The target is a bacterial protein with an ArsR-type helix-turn-helix domain. Its binding site is mostly helical, a hydrophobic surface with charged residues around it.

Target sequence: MRAFDVLGDPVRRRILELLAEGERTSGAVTEVITAEFGISQPAVSQHLRVLRDTGFATVRAEGTRRLYAVDAAPLREVDAWLDRFRTR

Starting nanobody: QVQLVETGGGLVQAGGSLRLSCAASGNISSLRIMGWFRQAPGKQRELVAAINRRGSAGYADSVKGRFTISRDNTKGSVYLQMNSLKPEDTAVYYCAAIAILPRGGFAAYWGRGTQVTVSS

Here is the predicted structure of the unmutated complex.
Amino acid sequence: MRAFDVLGDPVRRRILELLAEGERTSGAVTEVITAEFGISQPAVSQHLRVLRDTGFATVRAEGTRRLYAVDAAPLREVDAWLDRFRTR
Amino acid sequence: QVQLVETGGGLVQAGGSLRLSCAASGNISSLRIMGWFRQAPGKQRELVAAINRRGSAGYADSVKGRFTISRDNTKGSVYLQMNSLKPEDTAVYYCAAIAILPRGGFAAYWGRGTQVTVSS
Repeated sequence: MRAFDVLGDPVRRRILELLAEGERTSGAVTEVITAEFGISQPAVSQHLRVLRDTGFATVRAEGTRRLYAVDAAPLREVDAWLDRFRTR
Repeated sequence: QVQLVETGGGLVQAGGSLRLSCAASGNISSLRIMGWFRQAPGKQRELVAAINRRGSAGYADSVKGRFTISRDNTKGSVYLQMNSLKPEDTAVYYCAAIAILPRGGFAAYWGRGTQVTVSS
């Protein structure tokens, strides 16, 4: 299941924790993650792209800023998929 | 904060059976989906089975009919009954769980893994 792979990476989990505290720009996320994990800015950008492409993060425009937020939609989809095989 | 501990791994002959157990501790009430993954040397980690809080389960095609996942929501435990084991099932097996956090976030937790070795 793709959700476990996405959430299995410690950097991506930390990014989602930050976003759960409130919406943030990519720059704000990058600043924290590069300091905490010692990885490059392009590496953080790749993680953000994975989160956006898989639906765990959404982006909205606010003027000239792009704000990232956490979204649980992929997990609800997995949960619903499993329920299709329920016997009752 | 959730900690996952796997037990039940070991060495078994082909055709044999093993039962893996995973105990969760900490904030277990937030666990929504639990599952088992495995990773063989030189291969990517792959999903084996997953189960939600209602007991609905899904399996990888390679283990369907041979493996059964079950869950005890009260204990925060998940189990994997592995029957008709094959050498190809040899891997480190990891327990995993996904939680919904109170402020709209979520987290995934992984155990340290337990080795399963199936000899011919």

At the outset, the nanobody's CDR3 lay against target L7, F56, V70 and L75, several of its side chains surrounded target F4, and its CDR2 met target D79, L82 and D83. Numbering is sequential along each chain, not an antibody scheme. All structures and effects described here were predicted computationally and judged at the interface, not measured.

The first candidate was N52L in CDR2, where the asparagine hydrogen-bonded to target D79 and D83 and rested on L82. N52L seemed to diminish predicted affinity, so the starting design remained the running best. No reliable pose emerged, plausibly because a leucine side chain cannot make those hydrogen bonds.

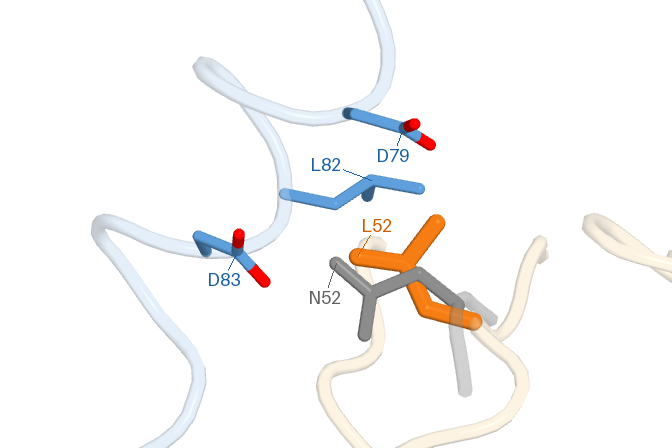
N52L beside target D79, L82 and D83, with the old side chain gray, the new one orange and target residues blue. Only one of the repeated predictions is pictured each time, with dashes for its possible hydrogen bonds; a bond that most other predictions lack is treated as absent in the text.

F106L changed a CDR3 ring that lay against target L7, L16, F56, V70, D71, A72 and L75. With it applied, predicted binding was enhanced, and it became the running best. Leucine kept all those contacts except D71, while binder I100 gained target L75 and binder A108 gained target F4. The smaller hydrophobic side chain may have let the loop settle closer.

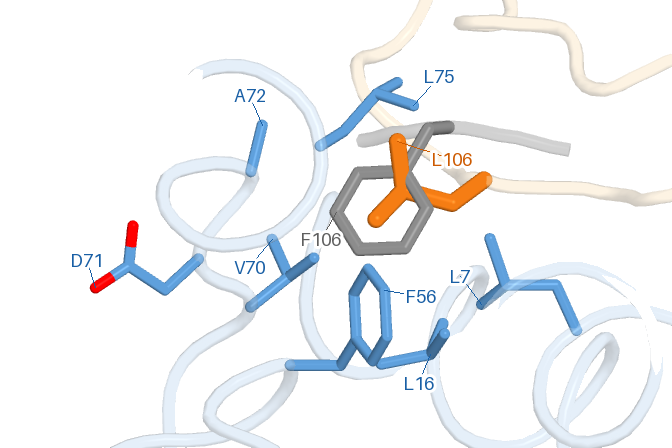
F106L among target L7, L16, F56, V70 and L75.

In A50R/N52Y/I98T, the alanine had grazed target M1 and L82, the asparagine had bonded to D79 and D83, and the isoleucine had covered A3, F4, L7 and L75. Modelled with the target, the variant was seemingly a far weaker binder. Its placement was uncertain, and losing both polar and hydrophobic contacts was a likely cause.

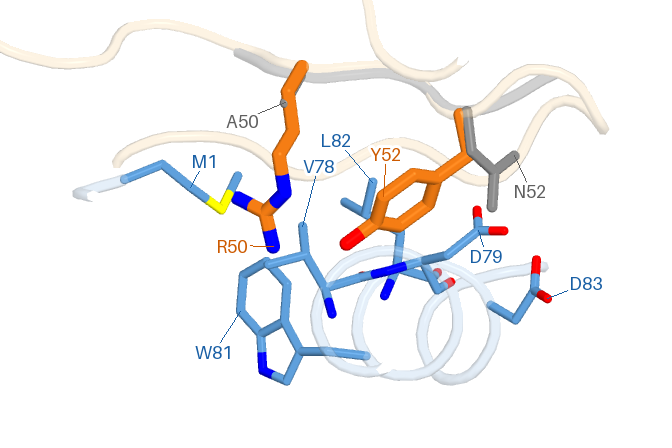
N52Y and A50R near target M1, D79, L82 and D83.

Next came A57S, at a CDR2 alanine in light contact with target L82 and F85. Computed binding was diminished by it. Serine brushed only L82, and its hydroxyl may have been poorly suited to these nonpolar neighbours.

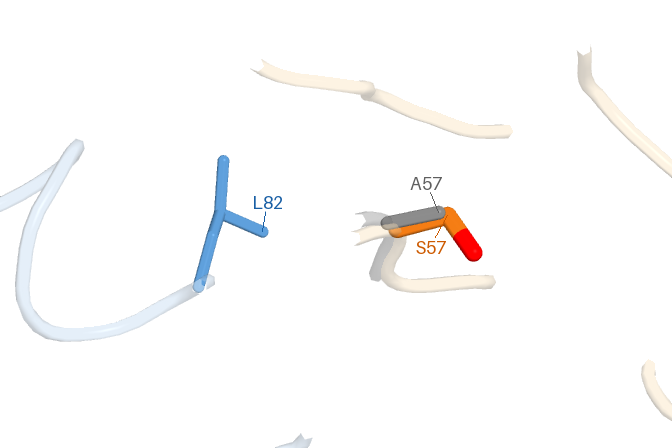
A57S beside target L82.

I33M/S56V/L106F replaced a CDR1 isoleucine on target F4 and V78, a serine hydrogen-bonded to target D83, and the leucine in the patch around target F56. The combination seemed to diminish predicted affinity greatly, leaving no dependable pose. It undid the earlier gain at binder position 106, though the other replacements may also have cost something.

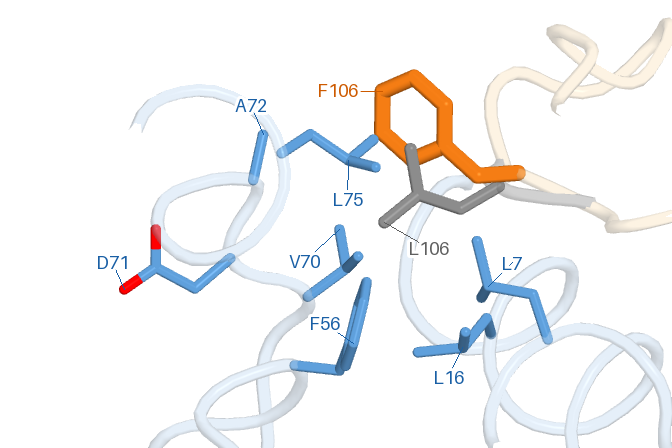
L106F among target L7, F56, V70 and L75.

I33R/N52V/R54P altered the same isoleucine, along with the asparagine and arginine that both engaged target D79 and D83. With it applied, expected binding was sharply reduced. The complex could not be modelled with confidence, perhaps because a charge entered a hydrophobic contact while the acids lost two partners.

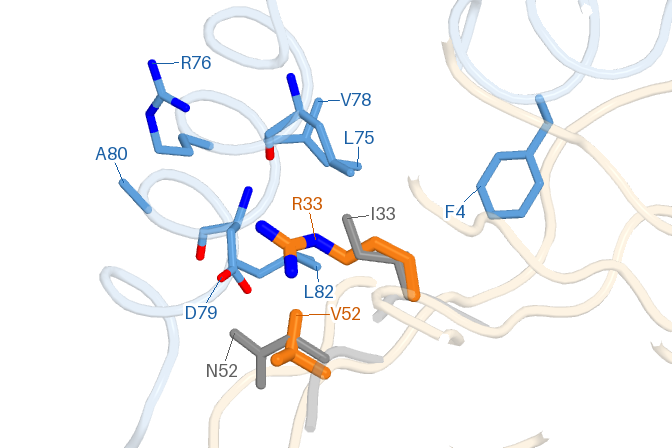
I33R and N52V near target F4, V78, D79 and L82.

A96V/I100V/A108V changed CDR3 residues resting on target F4, on L75, and on F4 and L7, respectively. The modelled variant was seemingly a much weaker binder, with no settled pose. Branched side chains may not have fitted where the alanines sat, but no replacement was tested alone.

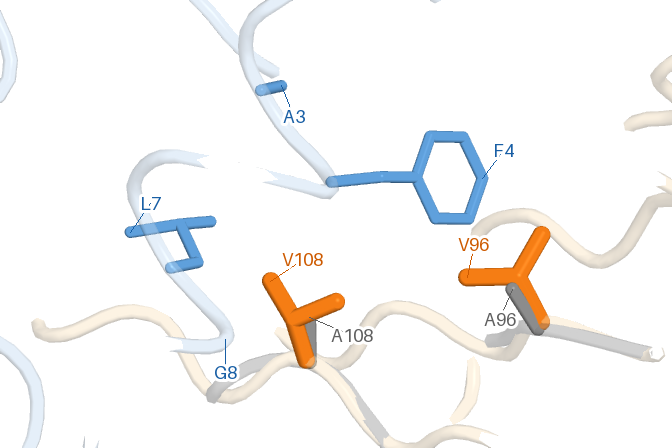
A108V and A96V near target A3, F4, L7 and G8.

G58I added a side chain to a CDR2 glycine that only skimmed target L82. Predicted binding was greatly diminished by it. No trustworthy pose was obtained, so the contacts offered no explanation.

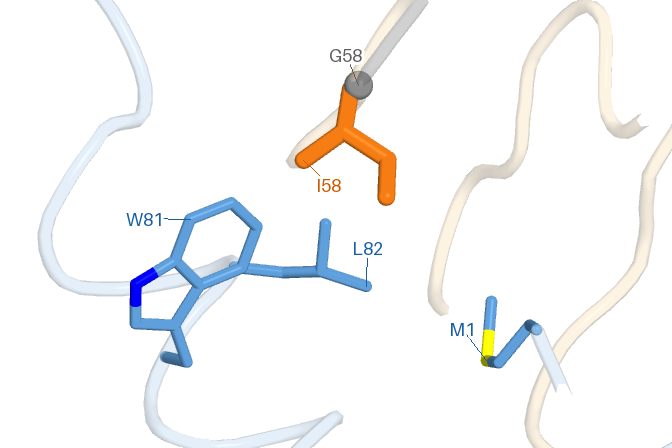
G58I beside target M1, W81 and L82.

In M34V/G104E/A107M, the methionine had been marginally in touch with target F4 and the glycine with A20 and V70, while the alanine lay against R13. The set seemed to diminish computed affinity severely. Its pose was unresolved, and altered loop shape was only one possible cause.

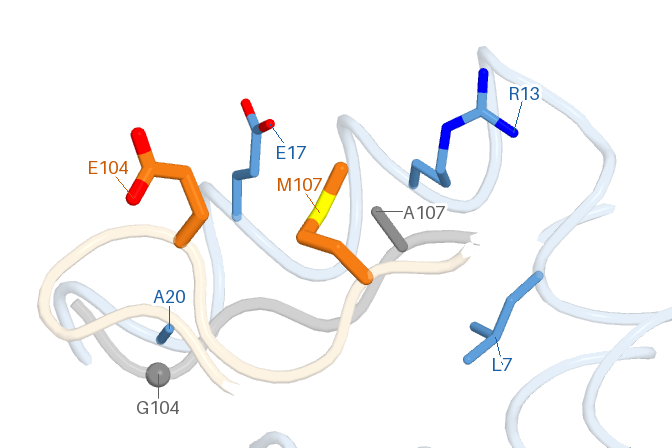
A107M and G104E near target L7, R13, E17 and A20.

G55A/S56G/I100L replaced a glycine without steady contacts, the serine that bonded to target D83 and touched L82 and R86, and the isoleucine on target L75. With it applied, predicted binding was enhanced, and all three joined F106L in the running best. The new residues made only light contacts, and binder L106 lost target L16. However, binder I33 gained target D79 and L82, and binder R54 settled against D83, suggesting a favorable shift in seating.

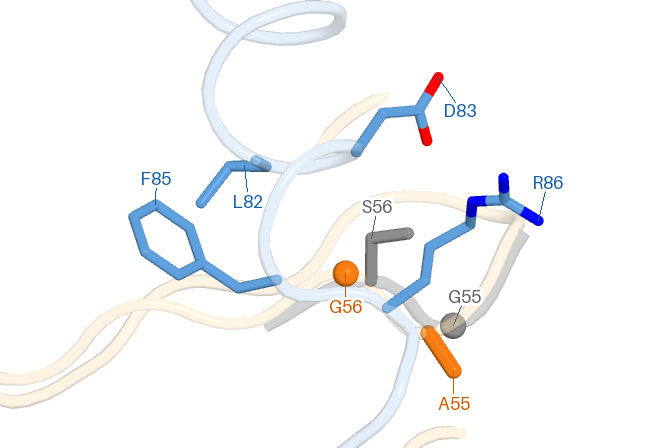
S56G and G55A near target L82, D83, F85 and R86.

N52R/L100V/R103Y changed the asparagine bonded to target D79 and D83, a leucine grazing A72 and L75, and an arginine grazing A20 and E21. In the model, this was seemingly a far weaker binder that could not be placed reliably. Despite its complementary charge, arginine may have been too long to reproduce the asparagine's bonds.

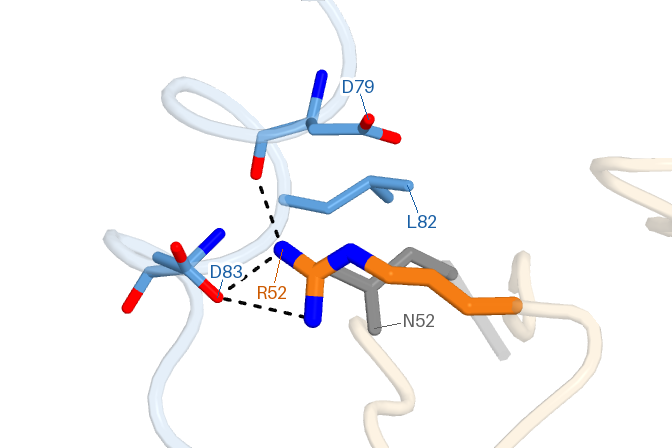
N52R beside target D79, L82 and D83.

G105V was examined at a CDR3 glycine just within reach of target A20. Expected binding was diminished by it. Valine brushed target E17 and A20, while binder R54 lost its packing against target R86. These small changes did not clearly explain the result.

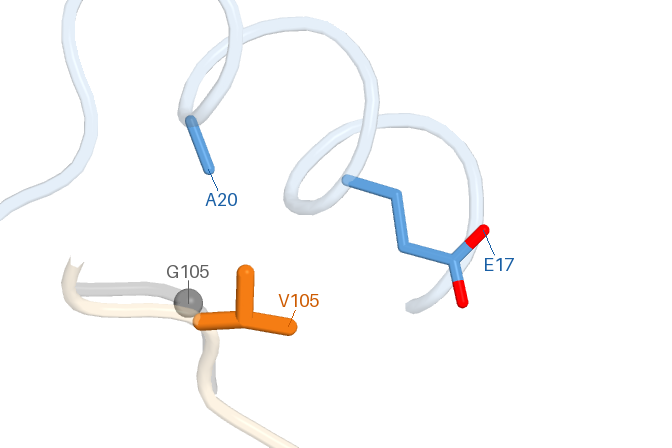
G105V beside target E17 and A20.

G58I/R103H/G105V replaced residues with only faint contacts, the first to target L82 and the others around A20. It seemed to enhance predicted affinity and became the running best. Binder I58 now packed against target W81, L82 and F85, and binder L100 against A72, while binder H103 and V105 remained peripheral. The added hydrophobic contact probably helped, yet G58I and G105V had each fared worse alone. The earlier changes at binder positions 55 and 56 may have made room for isoleucine, but no candidate isolated this or the role of R103H.

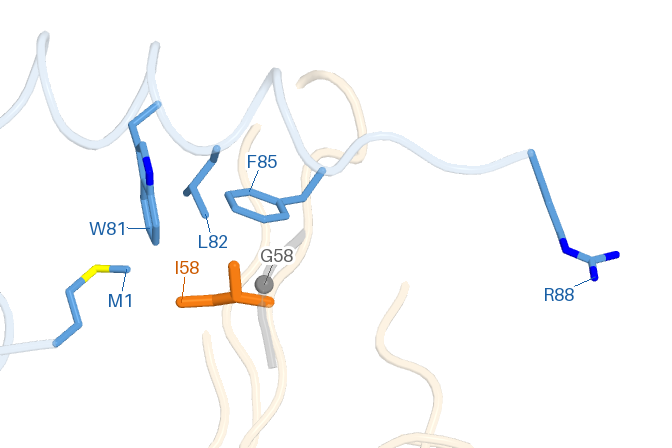
G58I near target M1, W81, L82, F85 and R88.

A108S changed an alanine that touched target F4 and L7 and whose backbone hydrogen-bonded to L7 and R13. With it applied, computed binding was reduced. Serine kept those bonds and added others to the backbone of target F4 and G8, which perhaps did not repay the cost of burying a hydroxyl in a tight space.

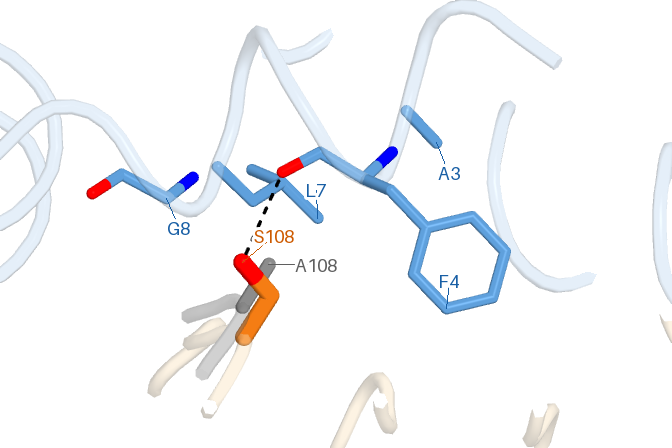
A108S beside target A3, F4, L7 and G8.

A96D put an acid in place of an alanine resting on target F4. The modelled variant was seemingly a much weaker binder. Aspartate formed a salt bridge with target R13, but binder I98 lost target A3 and F4, and binder R45 lost its bridge to target D5. Binder L47 and A50 now met F4, suggesting that the charge had displaced the helix from its seat.

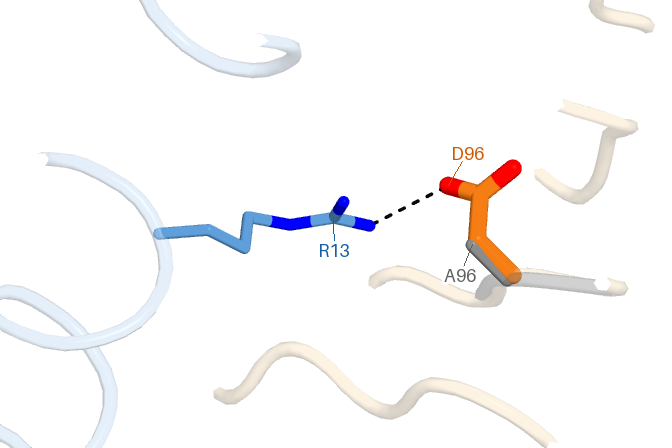
A96D beside target R13.

N52P was tried at the asparagine linking CDR2 to target D79 and D83. Predicted binding was strongly diminished by it, and no credible pose remained. Proline donates no hydrogen bonds and may also have distorted the loop.

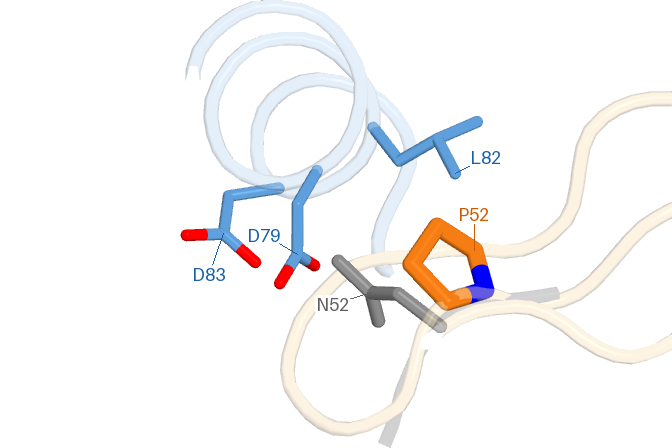
N52P beside target D79, L82 and D83.

A108G removed the methyl group lying against target F4 and L7. It seemed to enhance predicted affinity and was carried into the running best. Glycine kept the backbone bonds to target L7 and R13, and binder framework residue W110 gained target D5 and G8. A closer approach was the likely reason, consistent with the poorer results for serine and the valine-containing candidate.

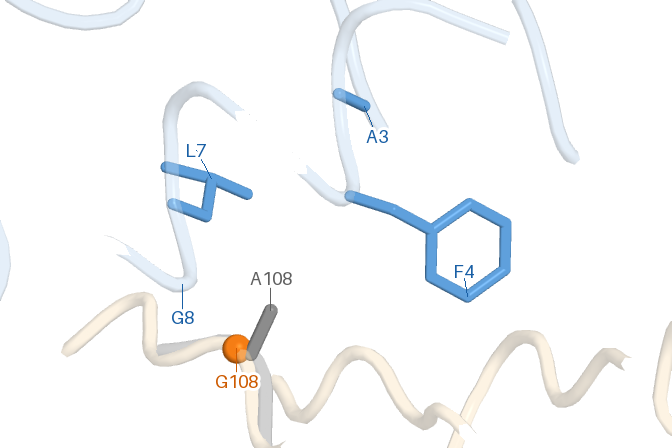
A108G beside target A3, F4, L7 and G8.

R54E/G56Q/A107Q replaced the arginine salt-bridged to target D79 and D83, a glycine skimming L82, F85 and R86, and the alanine on R13. With it applied, expected binding was greatly reduced. The pose was uncertain, although repulsion between glutamate and the target's acids was a plausible contributor.

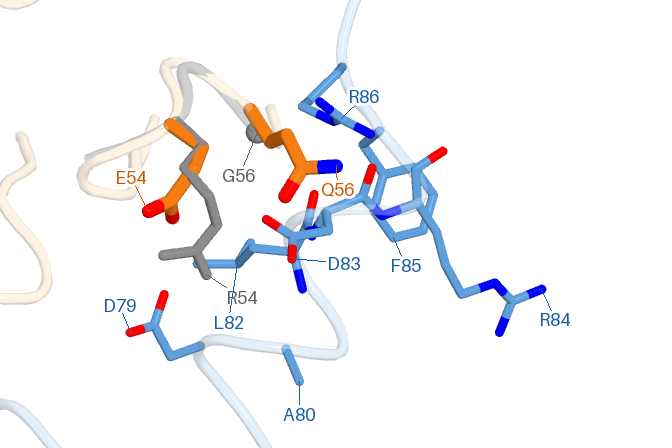
R54E and G56Q near target D79, L82, D83, F85 and R86.

G56H/V105A/L106Y changed that same glycine, a valine by then packed against target E17 and A20, and the leucine among L7, F56, V70, A72 and L75. Modelled in complex, it was seemingly a far weaker binder with no well-defined pose. Tyrosine may have been too large and polar for the patch, though its effect was not separated from the others.

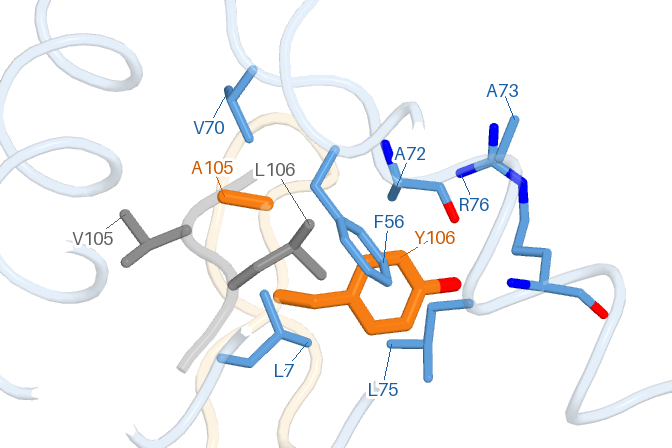
L106Y and V105A near target L7, F56, V70, A72 and L75.

The best design overall carried G55A/S56G/G58I/I100L/R103H/G105V/F106L/A108G. It was predicted to bind far better than the starting nanobody, with a confidently modelled interface.

Final sequence: QVQLVETGGGLVQAGGSLRLSCAASGNISSLRIMGWFRQAPGKQRELVAAINRRAGAIYADSVKGRFTISRDNTKGSVYLQMNSLKPEDTAVYYCAAIALLPHGVLAGYWGRGTQVTVSS

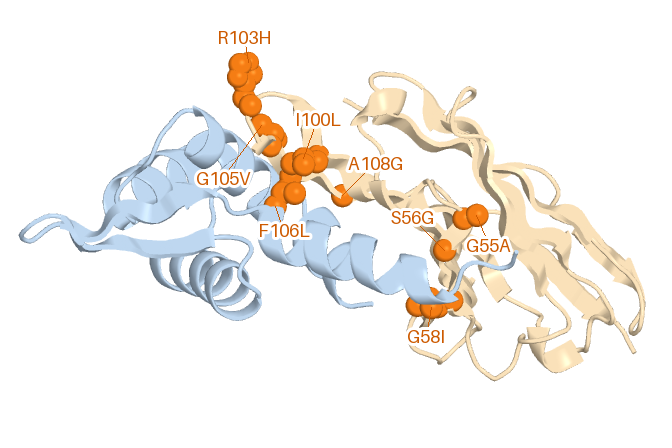
The final complex, with the target pale blue, the binder pale orange and side chains that differ from the start as orange spheres.

The predictions favored a binder that covered the target's hydrophobic surface with closely fitting nonpolar side chains. Binder I33, F37, A50, A96, I98 and W110 enclosed target F4, and leucine at 106 suited the patch around target L7, F56 and L75 better than phenylalanine. Isoleucine at 58 covered target W81, L82 and F85, but was favored only in the company of other replacements. At binder position 108, glycine was preferred, leaving the backbone to bond with target L7 and R13. Target D79 and D83 were best served by keeping the short hydrogen-bonding N52 and the positive R54 on the binder.

The models argued against replacing binder N52, since every candidate that did so fared worse, and against a charge at 96 or serine at 57 or 108. On the less direct evidence of combined replacements, they also disfavored an acid or proline at 54, a charged or polar residue at 33 or 98, and tyrosine at 106.